Side-chain substitutions in a nanobody against a Flavobacteriaceae thiamine-binding domain protein

A largely helical surface that mixes hydrophobic side chains with acids, amides and hydroxyls poses a chemical problem: a binder must cover the nonpolar parts without leaving buried polar groups unpaired. A nanobody (VHH) meets such a surface on the thiamine-binding protein domain-containing protein from a Flavobacteriaceae bacterium. All structures here are predicted, and all changes in binding are computed from them, not measured.

Target sequence: MKTSIEITLMPLNDDYKSIIKKFIISLRESNFQILENPLSTQIFGELEPTMLMLIEKINNIFSACDGIMVNLKIVKGNRFHYKPDF

Starting nanobody: QVQLQESGGGLEQAGDSLRLSCAASGLTFSKYIMGWFRQAPGKEREFVAYIFPGGRVTYYTNSVKGRFTISRDNAKNTVYLQMNSLKPEDTAVYYCARVPDYPNLFDIGAIDYWGQGTQVTVSS

Predicted starting complex, target first:
Amino acid sequence: MKTSIEITLMPLNDDYKSIIKKFIISLRESNFQILENPLSTQIFGELEPTMLMLIEKINNIFSACDGIMVNLKIVKGNRFHYKPDF
Amino acid sequence: QVQLQESGGGLEQAGDSLRLSCAASGLTFSKYIMGWFRQAPGKEREFVAYIFPGGRVTYYTNSVKGRFTISRDNAKNTVYLQMNSLKPEDTAVYYCARVPDYPNLFDIGAIDYWGQGTQVTVSS
Repeated sequence: MKTSIEITLMPLNDDYKSIIKKFIISLRESNFQILENPLSTQIFGELEPTMLMLIEKINNIFSACDGIMVNLKIVKGNRFHYKPDF
Repeated sequence: QVQLQESGGGLEQAGDSLRLSCAASGLTFSKYIMGWFRQAPGKEREFVAYIFPGGRVTYYTNSVKGRFTISRDNAKNTVYLQMNSLKPEDTAVYYCARVPDYPNLFDIGAIDYWGQGTQVTVSS
């Protein structure tokens, strides 16, 4: 099942740039199709492989950081090429 | 050159335990998802378990969940499959595999490296 996932990390400590940078680099290495923008990162792929990969990346972050919040938005369908029709 | 070598197979009785090992060489082992597959006589090779690079994320086929445990030792470049409560339907050749990337995790045709296999036979 195709999905589109938006992820945002909100570290609660002063070292948030390093944490975000490491996470983004790890997503680039995952071979999923991604879009990076100033506010978030979007990932496109099959739901189950994408969520398993995200669980691994989130586990790594939680092991390295005492205070962090992760926001996920999960949308049915691959919206990589979405264009407004209005 | 990537090489995967399974060991630890044998003849067991139902209810017994067995531990398989897979030694990997010629790759940066710690970067890859590793997996176990099995092929029973006359059947297609099927997924058994995956373990992710950090060793904390695992995924199992339903028929082995709760009985089999996959683990890895990145220092020894080795992945293990602990098989408890063995059943006759677990009889198969067990293969170690390297998964090339996350998007193709459930596509057996995308597996780029296989071991030679080790036979596990479970009698009633």

Numbering is sequential along each chain and follows no antibody scheme. Substitutions are always in the nanobody, and each trial modifies the working design, the best-ranked sequence so far.

Trial 1 makes p.Arg56Tyr in CDR2, where the arginine hydrogen-bonds to target Asn60. The variant ranks better and becomes the working design. Tyr56 lies against target Glu56, Asn59 and Asn60 and hydrogen-bonds to Ser63, while its backbone and that of binder Val57 bond to target Glu56. The ring probably helps seat the loop along the helix.

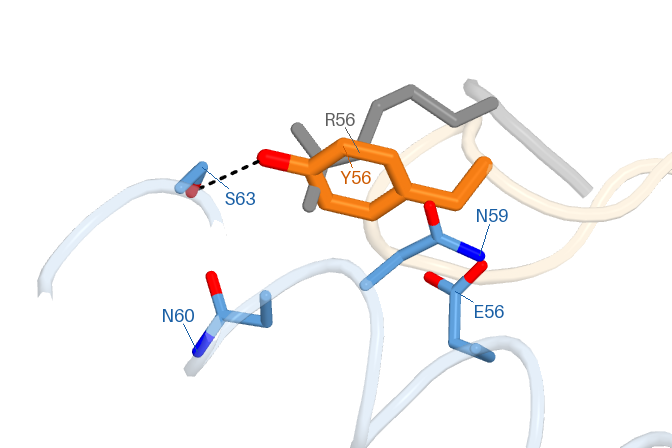
Close-up of p.Arg56Tyr, with the old side chain gray, the new one orange and target Glu56, Asn59, Asn60 and Ser63 blue. These views use one predicted model apiece and draw its polar contacts as dashes; only those that persist from model to model count as bonds in the text.

Trial 2 combines p.Gly54Lys in CDR2 with p.Tyr102Trp in CDR3. The glycine backbone hydrogen-bonds to target Glu56, and the tyrosine rests against target Ser30, Phe32 and Met53. The pair ranks far worse, and no reliable binding arrangement emerges. The larger indole may fit poorly, but the lysine could also be responsible.

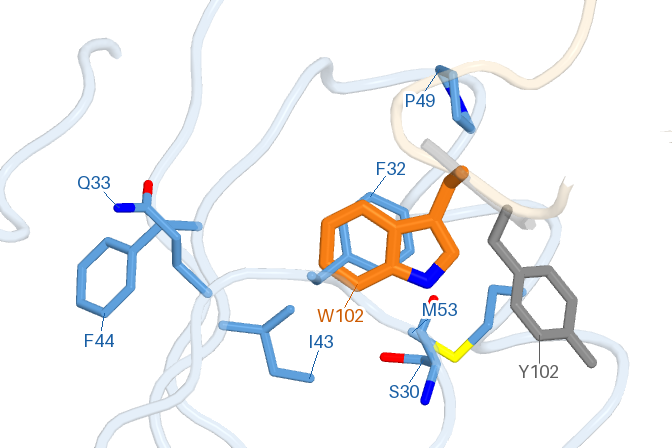
The p.Tyr102Trp substitution, superimposed on the earlier pose, with target Ser30, Phe32 and Met53 among the residues drawn.

In trial 3, p.Phe52Asn replaces a CDR2 ring that contacts target Leu52, Met53 and Glu56. This change alone ranks far worse and leaves the nanobody's placement uncertain. A small polar amide is probably a poor cover for the hydrophobic leucine and methionine.

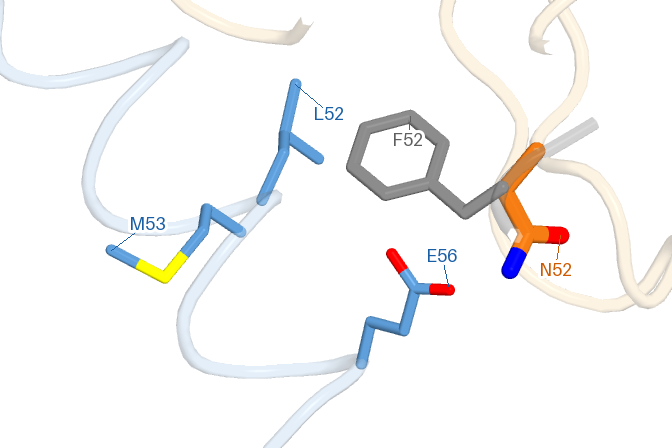
The p.Phe52Asn substitution beside target Leu52, Met53 and Glu56.

Trial 4 pairs p.Tyr56Asn, at the ring reaching target Ser63, with p.Phe106Trp, at a CDR3 ring touching target Glu48, Pro49 and Leu52. The result ranks far worse, without a well-defined complex. Lost surface at the first position or crowding at the second could account for it.

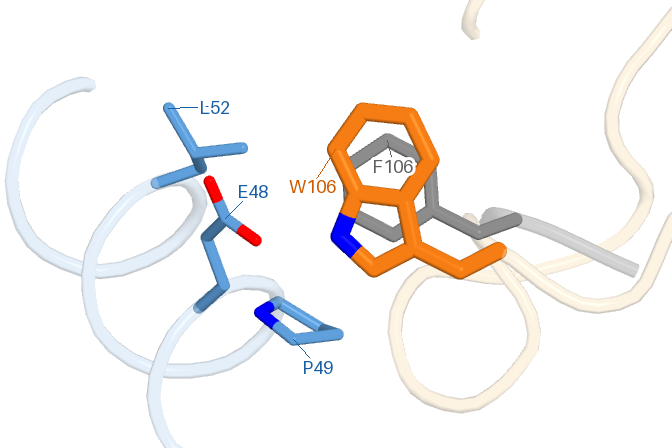
The p.Phe106Trp substitution beside target Glu48, Pro49 and Leu52.

Binder Pro103 sits against target Asn31 and Phe32, and trial 5 changes it through p.Pro103Tyr. The design ranks far worse and cannot be placed with confidence. Proline restricts the backbone, so its replacement may loosen CDR3, or the tyrosine may be too large to sit beside the target loop.

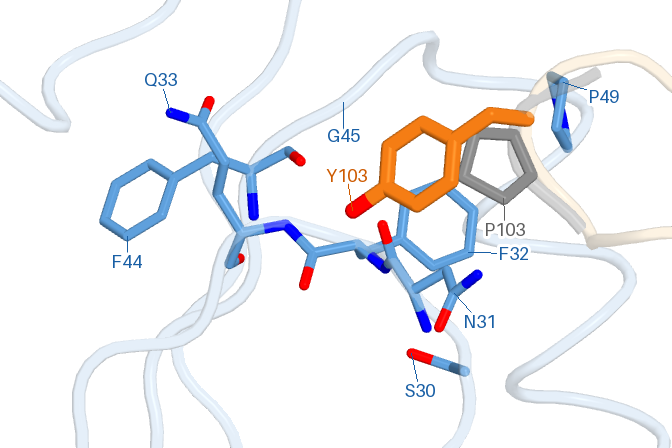
The p.Pro103Tyr substitution, superimposed on the earlier pose, with target residues including Asn31 and Phe32.

Trial 6 introduces p.Ala110Lys at a CDR3 position with no persistent target contact. The ranking is essentially unchanged, and the working design keeps alanine. Lysine finds no steady partner either, which suggests that its charge stays clear of the interface.

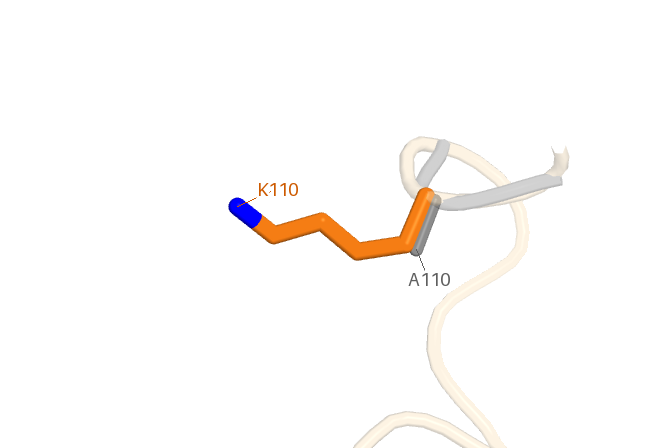
The p.Ala110Lys substitution, with no target residue near enough to draw.

Trial 7 makes p.Tyr56Arg, removing the ring from the target helix, and p.Asp101Ile, replacing a CDR3 residue that touches target Asn31. It ranks far worse and yields no dependable pose. The reversion gives up an earlier gain, but the starting design forms an interface with Arg56, so the branched, nonpolar isoleucine probably adds a penalty of its own.

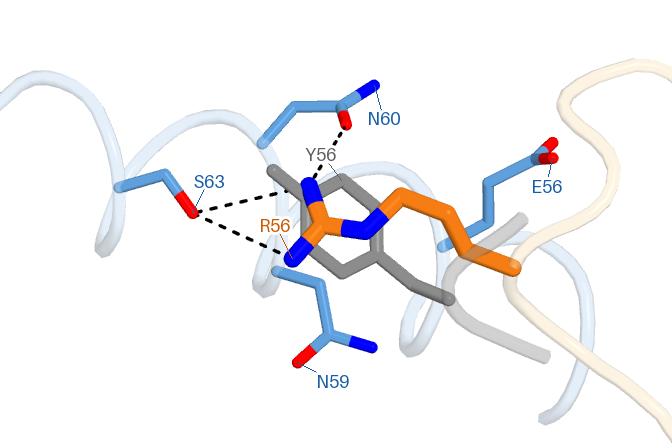
The p.Tyr56Arg substitution beside target Glu56, Asn59, Asn60 and Ser63.

Two tyrosines change in trial 8, through p.Tyr59Phe and p.Tyr102Arg. The first, in CDR2, hydrogen-bonds to target Glu48 and touches Leu52, while the second covers target Ser30, Phe32 and Met53. The variant ranks far worse, and its position on the target is unresolved. Deleting a bonding hydroxyl and putting a charge on a largely nonpolar patch are both plausible costs.

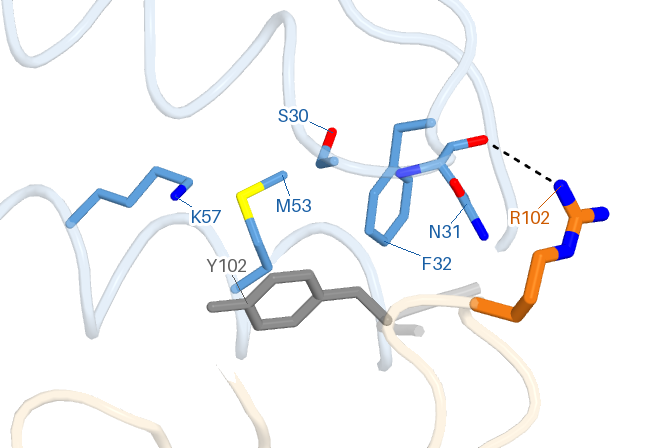
The p.Tyr102Arg substitution beside target Ser30, Asn31, Phe32, Met53 and Lys57.

Trial 9 combines p.Gly54Leu with p.Ala110Lys. The glycine offers only its backbone bond to target Glu56, and the alanine has no lasting contact. This variant ranks better, so both substitutions join Tyr56 in the working design. Leu54 keeps the bond and adds packing against target Glu56 and Asn60. Because Lys110 remains unengaged and is neutral alone, the gain most likely comes from the leucine covering more of the helix.

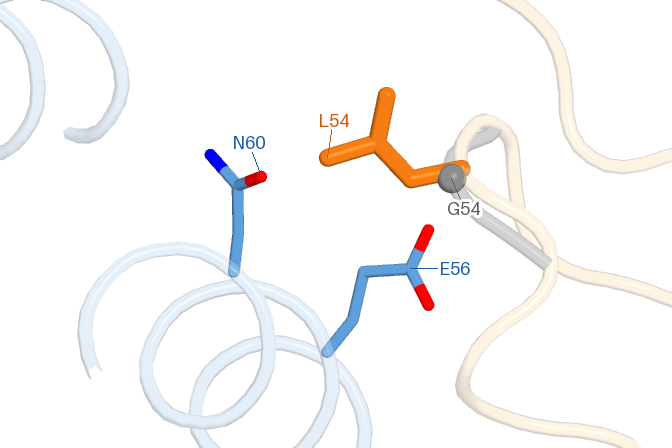
The p.Gly54Leu substitution beside target Glu56 and Asn60.

In trial 10, p.Tyr59Lys replaces the hydrogen-bond partner of target Glu48, and p.Tyr102His replaces the ring on target Ser30, Phe32 and Met53. Together they rank far worse, with no trustworthy geometry. Lysine could in principle pair with the glutamate, but any such benefit appears outweighed by losing one or both tyrosines.

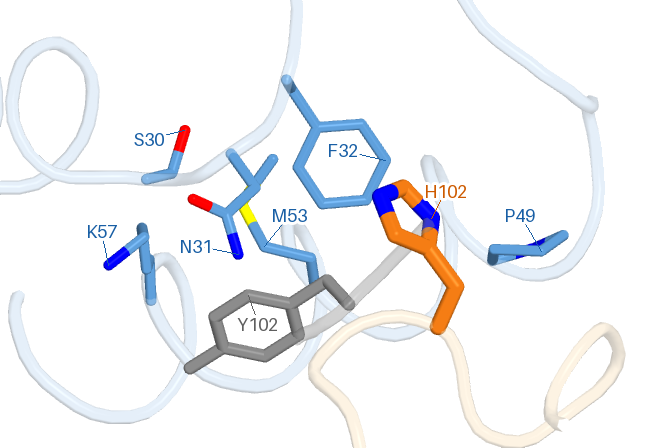
The p.Tyr102His substitution with target residues including Ser30, Phe32 and Met53.

Trial 11 couples p.Pro53Phe, at a CDR2 proline that only grazes target Glu56, with p.Tyr102His at the ring on target Phe32 and Met53. The combination ranks far worse and has no settled pose. Histidine, smaller and more polar than tyrosine, is a suspect shared with the preceding trial, although removing the proline could also distort CDR2.

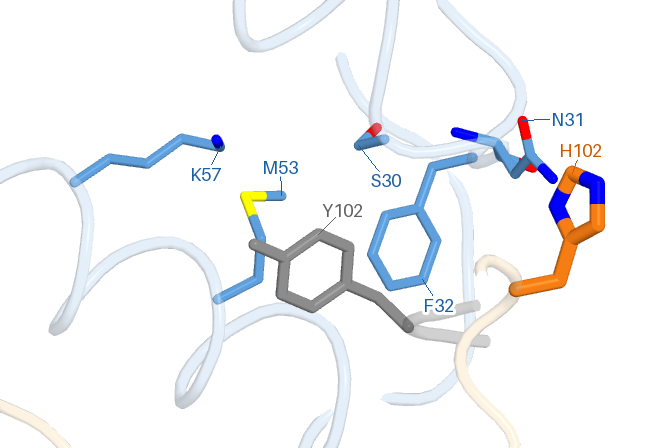
The p.Tyr102His substitution, superimposed on the earlier pose, beside target Ser30, Asn31, Phe32, Met53 and Lys57.

Trial 12 applies p.Phe52Ile and p.Tyr59Gly to the rings that respectively cover target Leu52, Met53 and Glu56 and bond to target Glu48. The design ranks far worse, and its contacts cannot be assigned reliably. Isoleucine is hydrophobic but lacks a flat face, and glycine has no side chain, so either may undermine CDR2 packing.

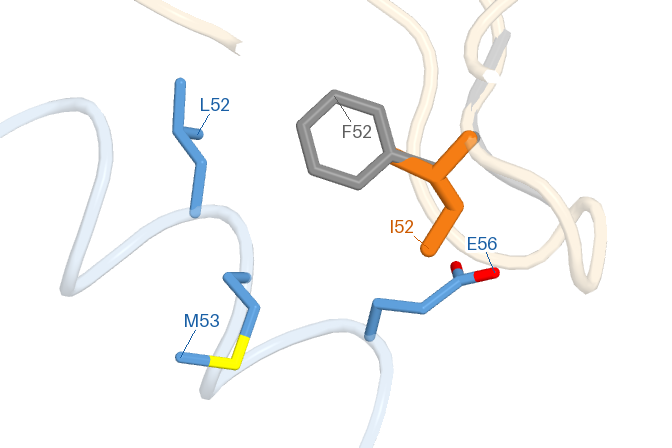
The p.Phe52Ile substitution, superimposed on the earlier pose, beside target Leu52, Met53 and Glu56.

Trial 13 changes the same phenylalanine through p.Phe52Gly and adds p.Asp101Gln, at an aspartate that now hydrogen-bonds to target Asn31. It ranks far worse. Gly52 merely brushes target Glu56, and Gln101 touches target Ser30 and Asn31 without the hydrogen bond. Binder Val57 loses its backbone bond, while binder Tyr102 leaves target Ser30, meets Leu52 and bonds to Glu56. This rearrangement apparently cannot make up for the missing ring and bonds.

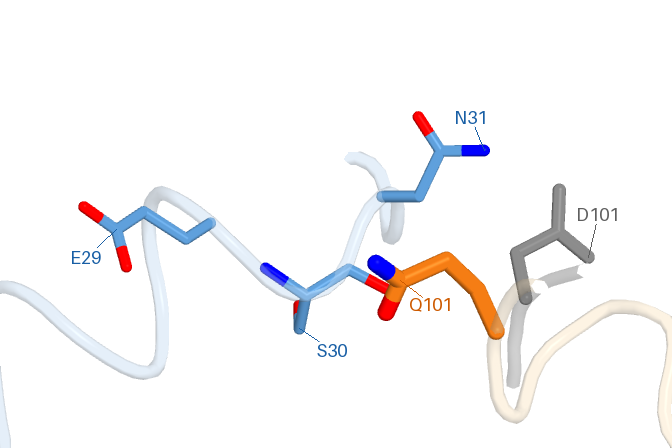
The p.Asp101Gln substitution beside target Glu29, Ser30 and Asn31.

In trial 14, p.Leu54Tyr and p.Tyr56Asn alter two residues that both lie on target Glu56 and Asn60. The variant ranks far worse. Tyr54 preserves the leucine's contacts, but Asn56 scarcely reaches the helix and loses the bond to target Ser63. The backbones of binder residues 55 to 57 also release target Glu56, although binder Tyr102 gains a bond to it. The pattern suggests that the ring at position 56 supports the loop, though neither change is tested alone.

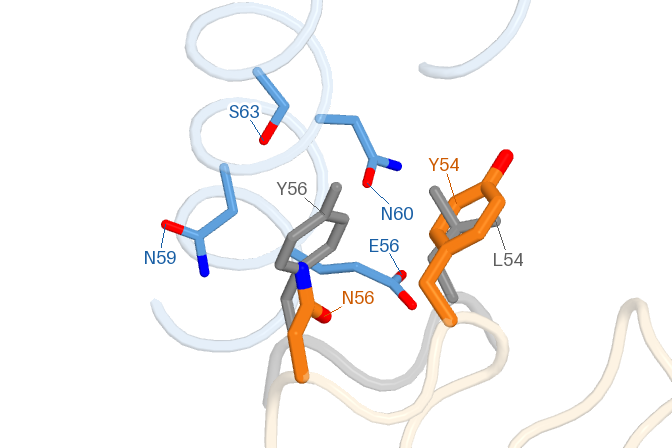
The p.Tyr56Asn and p.Leu54Tyr substitutions beside target Glu56, Asn59, Asn60 and Ser63.

Trial 15 introduces p.Val57Tyr and p.Leu105Tyr. The valine contacts target Ile55 and Glu56 and bonds to the latter through its backbone, whereas the CDR3 leucine only skims target Leu52. The pair ranks far worse, with no clear binding mode. One or both of the larger side chains may hold the nanobody away from the helix.

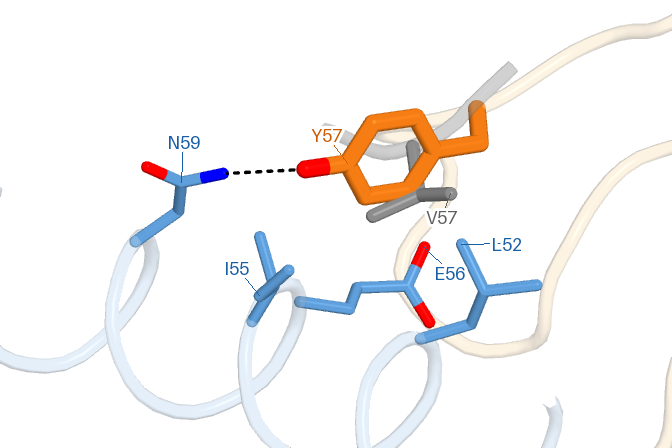
The p.Val57Tyr substitution beside target Leu52, Ile55, Glu56 and Asn59.

Trial 16 makes p.Tyr56Phe, at the partner of target Ser63, and p.Tyr102Asp, at the ring on target Ser30, Phe32 and Met53. The result ranks far worse. Phe56 retains its packing and backbone bond but loses the bond to the serine. Asp102 touches only target Asn31, which binder Asp101 no longer contacts, and binder Leu105 gains target Pro49. Uncovering the nonpolar patch seems the larger cost, although the missing hydroxyl may contribute.

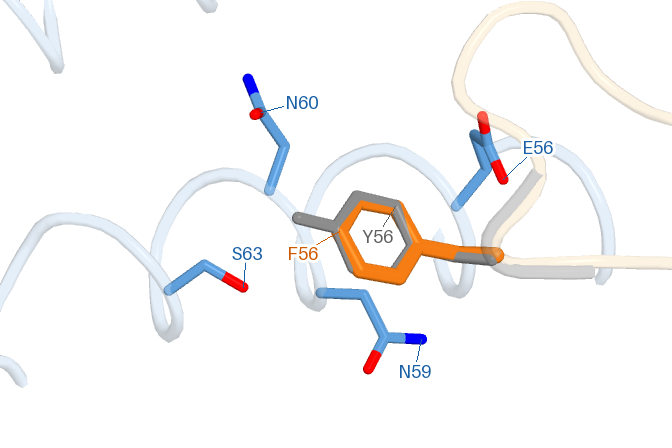
The p.Tyr56Phe substitution beside target Glu56, Asn59, Asn60 and Ser63.

Trial 17 shortens two side chains that lack steady target contacts, through p.Ile33Val in CDR1 and p.Val99Ala in CDR3. The variant ranks better, and both substitutions are kept. Neither new residue engages the target. Elsewhere, binder Pro53 and Leu105 gain packing on target Glu56 and Pro49, respectively, while binder Leu54 and Phe106 lose theirs on the same two residues. The loops may settle differently, but the contacts do not explain the gain.

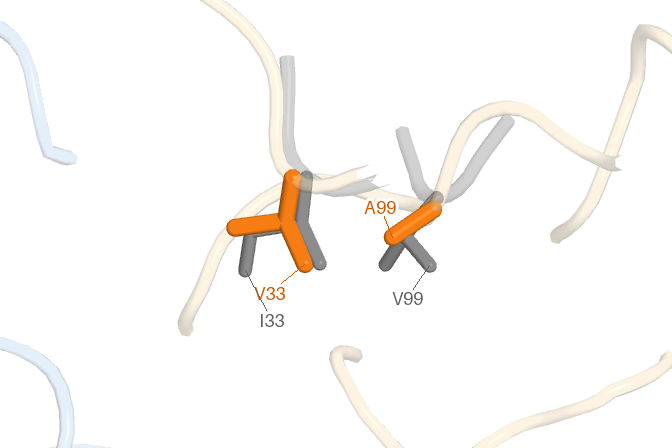
The p.Ile33Val and p.Val99Ala substitutions, with no target residue near enough to draw.

The best design overall carries p.Ile33Val, p.Gly54Leu, p.Arg56Tyr, p.Val99Ala and p.Ala110Lys. It ranks far better than the starting nanobody, and its interface is predicted with moderate confidence.

Final nanobody: QVQLQESGGGLEQAGDSLRLSCAASGLTFSKYVMGWFRQAPGKEREFVAYIFPLGYVTYYTNSVKGRFTISRDNAKNTVYLQMNSLKPEDTAVYYCARAPDYPNLFDIGKIDYWGQGTQVTVSS

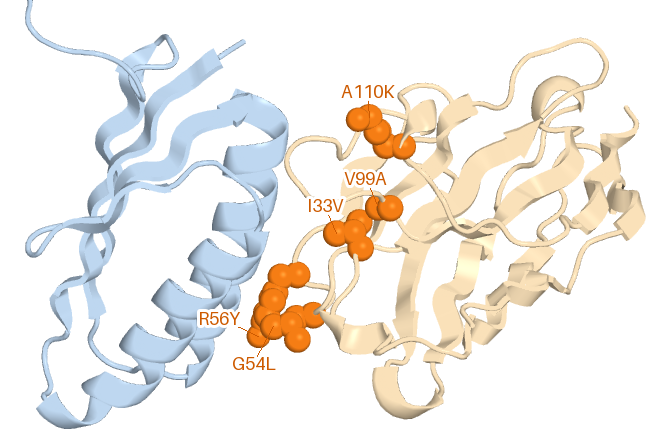
The final complex, with the target pale blue, the nanobody pale orange and side chains that differ from the start as orange spheres.

The predictions favor a binder whose CDR2 backbone, from position 54 to 57, hydrogen-bonds to target Glu56. Around these bonds they favor leucine at 54 against target Asn60, tyrosine at 56 reaching along the helix to target Ser63, and a compact valine at 57. Binder Phe52 and Tyr102 supply aromatic cover for target Leu52, Met53 and Phe32, supported by Pro103, Leu105 and Phe106 of CDR3. Binder Tyr59 and Asp101 provide polar partners for target Glu48 and Asn31. Away from the interface, smaller side chains at binder positions 33 and 99 are favored as a pair, while lysine at 110 appears neutral.

The clearest changes to avoid, each tested alone, are a small polar residue in place of binder Phe52 and a bulky ring in place of Pro103. The predictions also disfavor every variant that replaces binder Tyr56, Tyr59, Asp101 or Tyr102, or enlarges Val57, Leu105 or Phe106, although that evidence comes from paired substitutions and is less certain for any single position.